# A helical minibinder against a HigA antidote protein

A phenylalanine sat on one of the target's helices, with aliphatic side chains to one side and a short polar loop to the other. It belonged to a bacterial addiction module antidote protein of the HigA family, the target for a 94-residue minibinder.

Target sequence: MPNNSMRPIHAGEILREEFLKPLGLSVATLAEFLGIVPDHVHDIISGRCGIIADTALRLAQYFGNSPRFWLELQNTYERQLTKTAHFK

Starting binder: MKEKIEEALKIVDEIEKEFEKNPSSFGSSNQDLNSMLKVLKYLLKLYKKTGSSSALSSIKTIFDILETDYKGSPDEFIYRKIKKLEKIFEEIID

Co-folded model of the target and the binder:
Amino acid sequence: MPNNSMRPIHAGEILREEFLKPLGLSVATLAEFLGIVPDHVHDIISGRCGIIADTALRLAQYFGNSPRFWLELQNTYERQLTKTAHFK
Amino acid sequence: MKEKIEEALKIVDEIEKEFEKNPSSFGSSNQDLNSMLKVLKYLLKLYKKTGSSSALSSIKTIFDILETDYKGSPDEFIYRKIKKLEKIFEEIID
Repeated sequence: MPNNSMRPIHAGEILREEFLKPLGLSVATLAEFLGIVPDHVHDIISGRCGIIADTALRLAQYFGNSPRFWLELQNTYERQLTKTAHFK
Repeated sequence: MKEKIEEALKIVDEIEKEFEKNPSSFGSSNQDLNSMLKVLKYLLKLYKKTGSSSALSSIKTIFDILETDYKGSPDEFIYRKIKKLEKIFEEIID
């Protein structure tokens, strides 16, 4: 059975597509504001690294939303990833 | 199905337009609502194109947050539109 419809949606995909792209915001500029290295931001938006509590707080301060917004996106991804990786 | 998704996207646009017209009417929750609407729009478009079940479950998470955050909101326009979106989503998932 095809399972393309079960592709988990990483919070970094949302960050890239709905925040960075529409604002024309570079990875370097965001990393500088967040106080983290640019490679870490690259890892988040590529889906290689999750958004943890400290990063969620920094993103919320920069974008003017809540840390819960970012954490819930990441938690949803991790639940989806666990379900698709379920061994039976 | 695609017609219901288009109706949902129109409602999201209506909320965004009202925010642009009257930004002060949304009070202290303005930016959080706008961020949630961006995600919802992305997920609805993704579901329309791909039928993604992950998009549907993510949409449900967004609605749970919106209902919790805006329960009893003084802005009746926003609350009514959120409830309308939830009804459309329930029709999409059976």

That phenylalanine was the target's F69. The binder's helix 2 ran from the target's N65 and S66, across F69 and I14, to E13, E17 and E18. Its helix 3 reached from S5 and I9 past Q80 to E72 and R68.

All structures here were predicted, and each effect came from comparing modelled interfaces, with nothing measured. Every mutant was made from the best design up to that point, the current lead, and judged against it.

## Along the two contact helices

The first mutant, S54->D + S58->R + I65->H + L66->I, was predicted to make the binder less potent than the starting design. The binder's S54 had hydrogen-bonded to the backbone of the target's S5, M6 and R7, and S58 to the target's Q80. Both replacements bonded to the backbone of the target's I9 instead. The binder's H65 lost touch with the target's E72, and position 66 made no steady contact either way. Disrupting the serine network may have mattered, but the changes could not be separated.

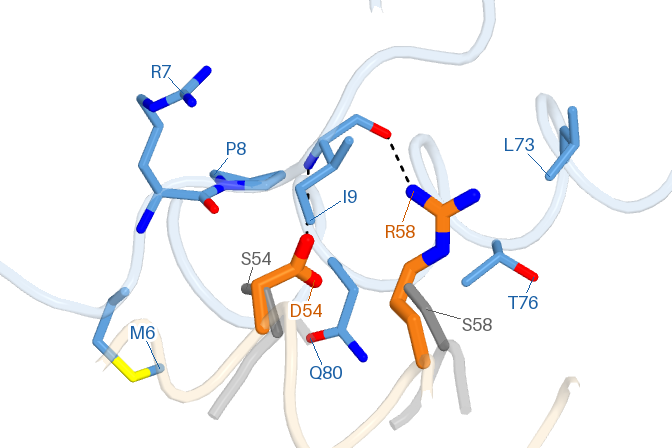
S54->D and S58->R near the target's M6, R7, I9 and Q80, with old side chains in gray, new ones in orange and target residues in blue. In every panel, a dashed line is a polar contact in that particular model; the text follows the consensus of the predictions, so the two can differ.

With S35->E + Y42->W + S53->F + I62->V, binding was expected to be severely compromised. The binder docked differently. Its W42 lay against the target's F19, P22 and L23, away from the tyrosine's old place at E13 and I14. Binder positions 35 and 53 lost their hydrogen bonds to the target's N65 and S5, while V62 met the target's F69.

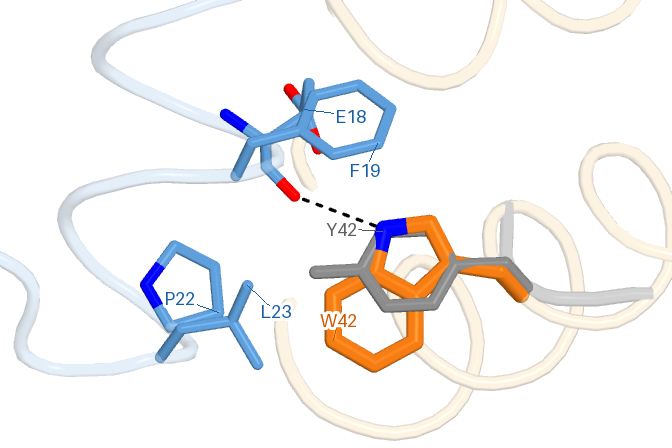
Y42->W with the target's E18, F19, P22 and L23, the old binder laid onto the new pose.

The D32->R variant was predicted to bind the target worse. The binder's aspartate had hydrogen-bonded to both the side chain and backbone of the target's S66. Arginine merely rested against the target's N65, and the binder's S35 lost its bond to that residue. A short hydrogen-bond acceptor seemed to suit this loop better than a long cation.

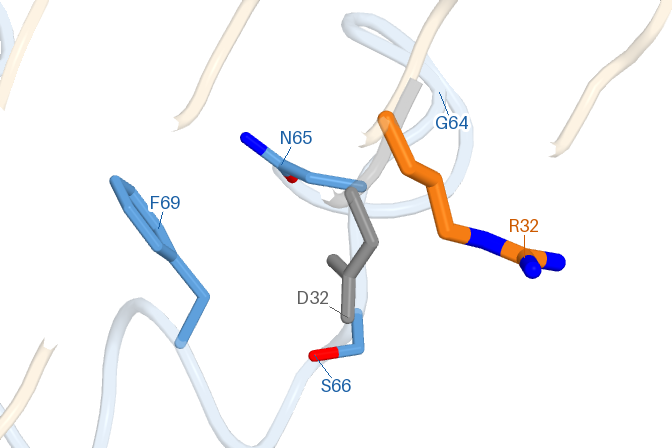
D32->R beside the target's G64, N65, S66 and F69.

A55->M was also expected to leave the binder less potent. Methionine pressed against the target's I9, which alanine had only grazed, but the binder's S53 and S54 lost their hydrogen bonds to the target's S5. The added bulk may have pried those backbones apart.

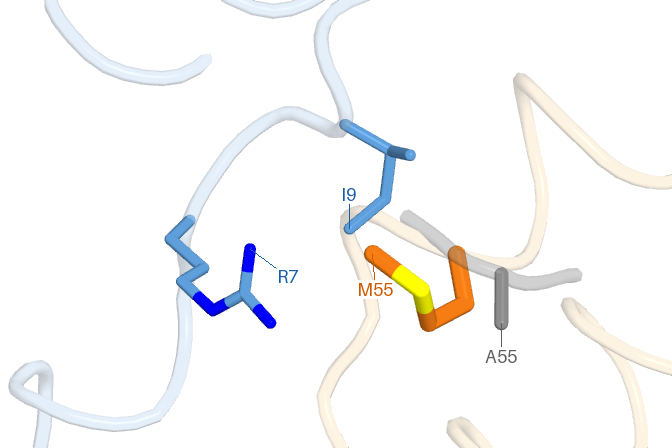
A55->M next to the target's R7 and I9.

With M36->Y, predicted binding improved. The tyrosine lay against the target's F69, as methionine had, and the binder's Q31 picked up a contact with the target's S66. Such similar contacts left the gain largely unexplained. This mutant became the current lead.

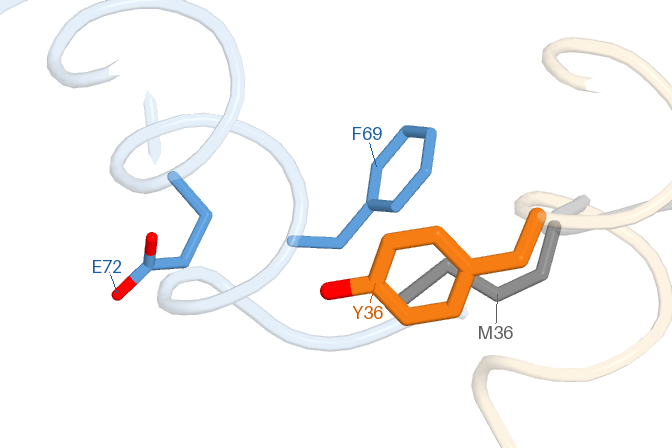
M36->Y with the target's F69 and E72.

## The glutamate patch and the polar margins

The Y42->D variant was predicted to bind far worse, and no reliable bound arrangement emerged. The binder's tyrosine had hydrogen-bonded to the target's E13 while covering I14, E17 and E18. Aspartate presumably lost that cover and brought a negative charge up to three glutamates.

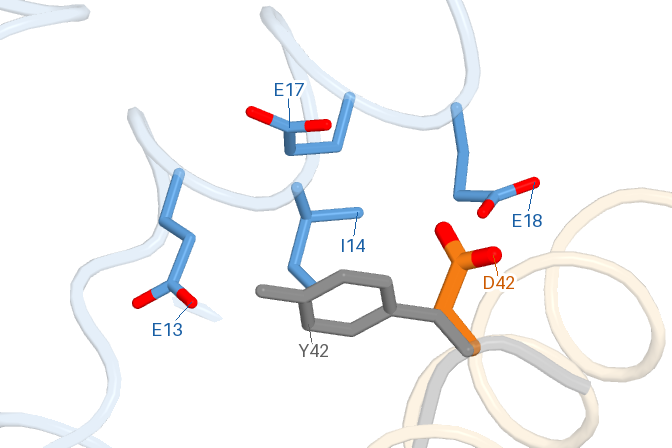
Y42->D laid onto the earlier design's pose, with the target's E13, I14, E17 and E18.

I65->H was predicted to leave the binder about as potent as the current lead. Histidine kept the contact with the target's E72 and added a hydrogen bond, while the binder's S57 lost its bond to the target's Q80. The change was not kept, but it hinted that histidine had not been the first mutant's main problem.

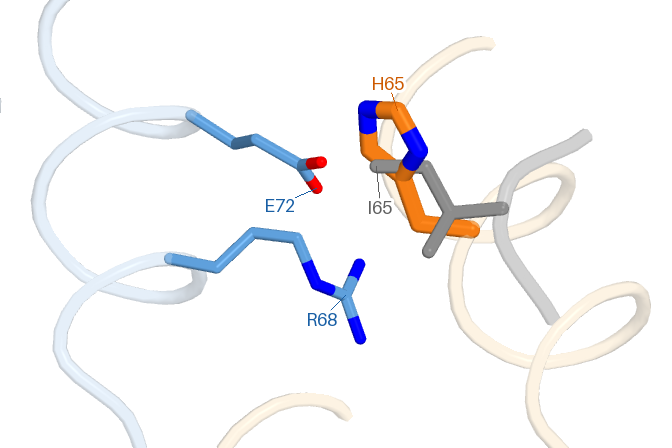
I65->H near the target's R68 and E72.

With Y36->M + Y42->N + S54->V + T61->D, computed binding suffered greatly. The complex could not be modelled with confidence. This mutant undid the earlier gain, removed the ring covering the target's I14, and replaced the serine beside the target's M6 and R7. It also added a charge where the binder had brushed the target's T76 and R79. Any of these could have contributed.

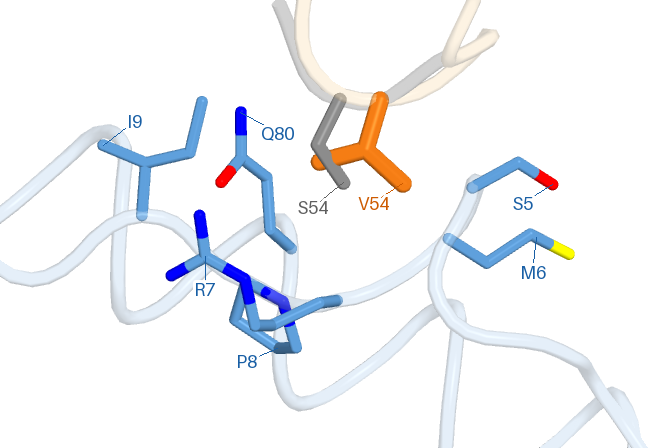
S54->V laid onto the earlier design's pose, with the target's S5 through I9 and Q80.

## The asparagine loop and the amino terminus

The S35->L variant was expected to bind far worse. Leucine touched the target's F19, N65 and F69, but could not make the serine's hydrogen bond to N65. Despite the neighbouring rings, the position appeared to need something small and polar.

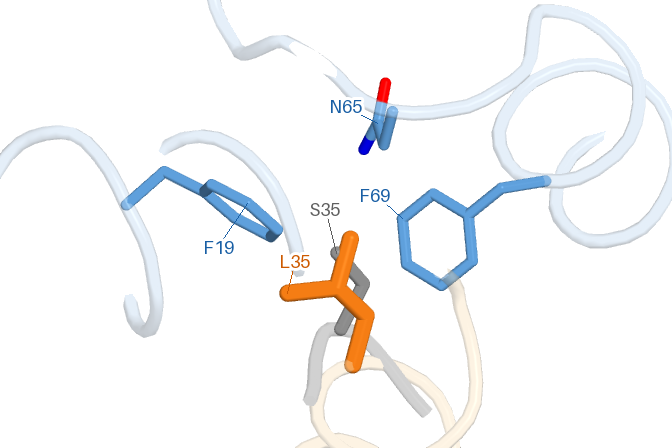
S35->L among the target's F19, N65 and F69.

Q31->L + D32->V + S35->W + A55->V was expected to lower the binder's potency. The pose shifted, and the hydrogen bonds from binder positions 32 and 35 to the target's S66 and N65 disappeared. The binder's L31 made no steady contact, W35 reached the target's F19, L23 and F63, and V55 leaned on the target's R7 and I9. The new hydrophobic contacts apparently did not repay the lost polar ones.

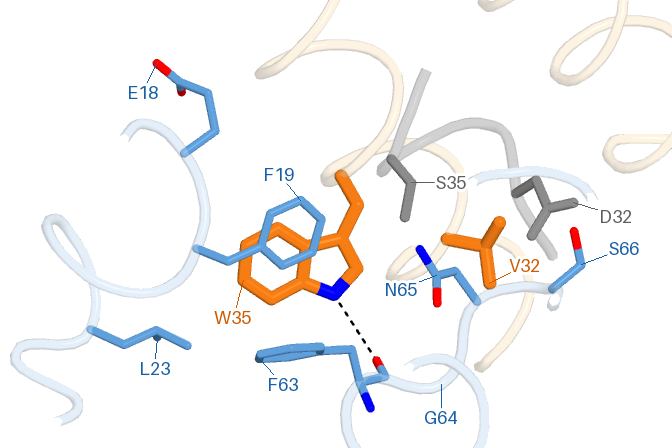
S35->W and D32->V with the target's F19, L23, F63, N65 and S66.

With S53->Y, modelled binding was little affected. The binder kept its main-chain hydrogen bond to the target's S5, and the ring settled against S5 and M6. That bond did not need a serine side chain, which may explain the tolerance. The current lead stood.

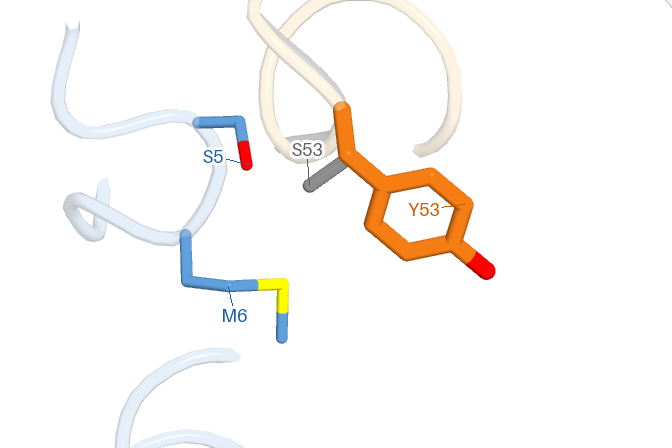
S53->Y beside the target's S5 and M6.

## Helix 2 from end to end

The D32->F + S35->D + Y36->W + L46->A variant was predicted to bind far worse, with no dependable pose. It replaced the binder's partners for the target's S66 and N65, enlarged the ring facing F69, and trimmed the leucine against I9. Losing both loop partners fitted the earlier results, though no single change could be blamed.

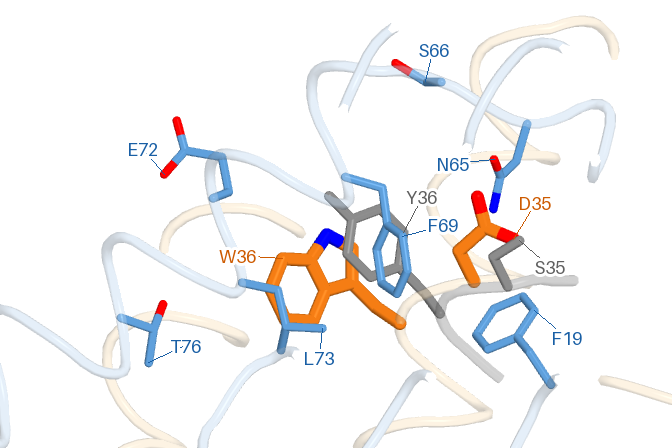
S35->D and Y36->W with the target's F19, N65, S66, F69 and L73.

Q31->I was predicted to leave potency roughly where it was. The binder's glutamine had touched the target's N65 and S66, and isoleucine touched G64 and N65. This edge position seemed undemanding, and the glutamine stayed.

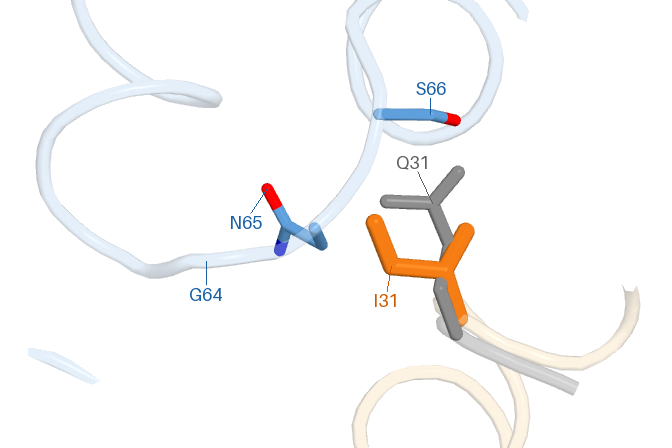
Q31->I alongside the target's G64, N65 and S66.

With Y42->E, binding was expected to be badly compromised. As with aspartate, no convincing complex formed in the model. The longer acid presumably still faced repulsion from the target's E13, E17 and E18, and could not cover I14 as the ring had.

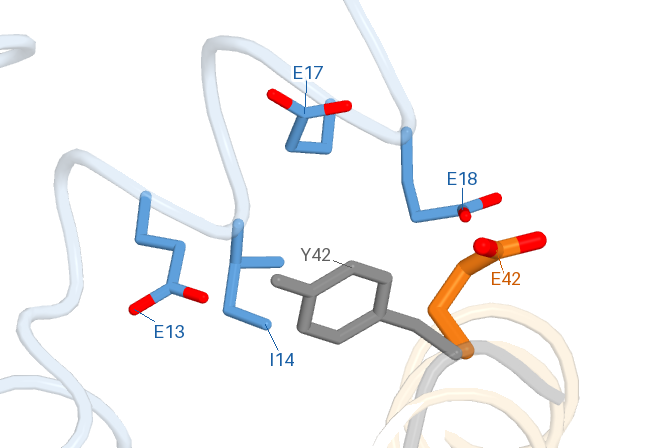
Y42->E laid onto the earlier design's pose, with the target's E13, I14, E17 and E18.

The Y36->Q variant was predicted to bind about equally well. Glutamine still lay against the target's F69, and the binder's D32 gained a salt bridge to the target's R68. An aromatic ring therefore seemed unnecessary here, although the current lead kept its tyrosine.

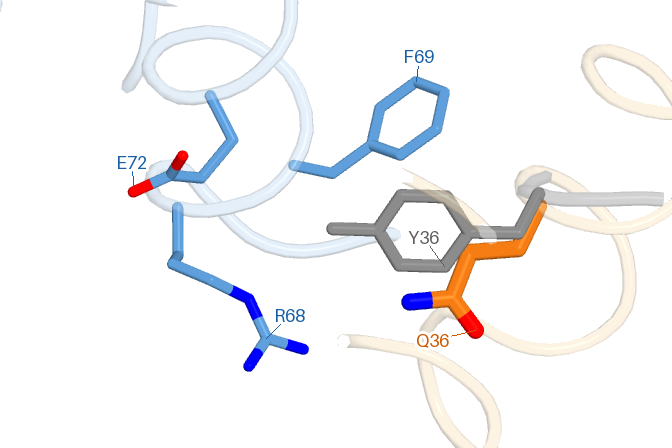
Y36->Q near the target's R68, F69 and E72.

## The hydrophobic centre and its charged rim

V39->W + L46->E + S52->N + D69->Q was predicted to make the binder more potent. The binder's V39 had touched the target's I14, F69 and L73, and tryptophan extended that reach to E72 and T76. The binder's E46 traded packing on the target's I9 for a salt bridge with R7, and N52 moved its hydrogen bond from the target's S5 backbone to that of R7.

The binder's Q69 gave up the salt bridge to the target's R68, while its K38 and K45 both engaged the target's E18. Fuller packing and complementary charges were plausible reasons for the gain, but no change was tested alone. All four passed into the current lead.

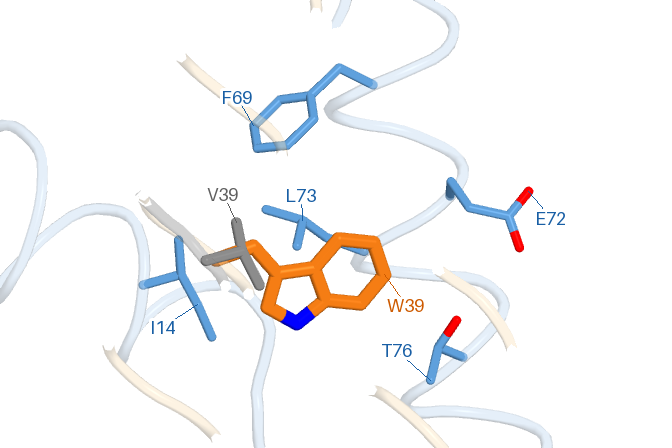
V39->W with the target's I14, F69, E72, L73 and T76.

With T68->R on the binder, predicted binding was essentially untouched. Neither side chain made steady contact with the target, and the change was not carried forward.

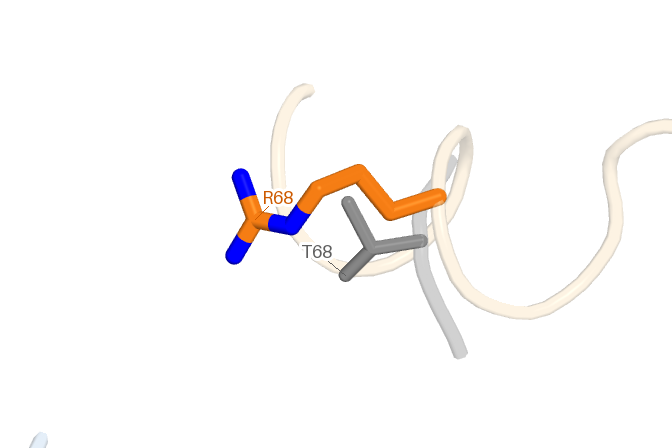
T68->R, with no target residue close enough to be drawn.

## The interface as a whole

The best design overall carried M36->Y + V39->W + L46->E + S52->N + D69->Q. It was predicted to bind far better than the starting design, through a confidently modelled interface.

Final binder: MKEKIEEALKIVDEIEKEFEKNPSSFGSSNQDLNSYLKWLKYLLKEYKKTGNSSALSSIKTIFDILETQYKGSPDEFIYRKIKKLEKIFEEIID

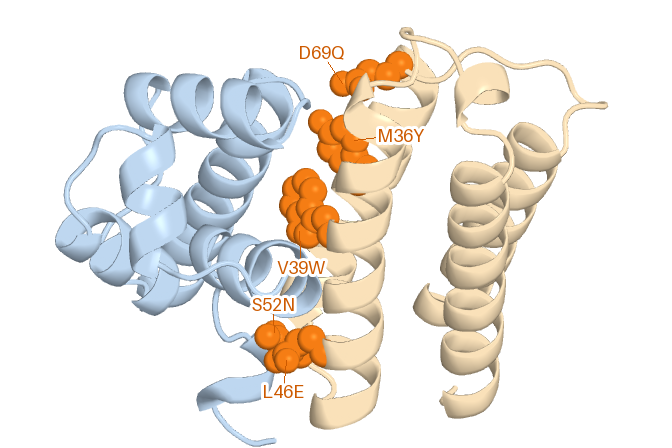
The whole final complex, with the target in pale blue, the binder in pale orange and the side chains that differ from the start as orange spheres.

The predictions favored three anchors on the binder's helix 2: aspartate at 32 for the target's S66, a small hydrogen-bonding serine at 35 for N65, and tyrosine at 42 over E13 and I14. Facing the target's F69, binder position 36 did better with tyrosine than methionine, and glutamine served about as well as tyrosine. Tryptophan at 39, glutamate at 46 and asparagine at 52 were favored as part of a group, filling the hydrophobic centre and engaging the target's R7.

On helix 3, the predictions favored keeping the binder's backbone at 53 and 54 close to the target's amino terminus, with alanine at 55 and the serines at 54 and 58 retained. Binder positions 31, 53, 65 and 68 each tolerated a substitution. The things to avoid were an acid at 42, arginine at 32, and bulk at 35 or 55 that bought hydrophobic contact at the cost of hydrogen bonds.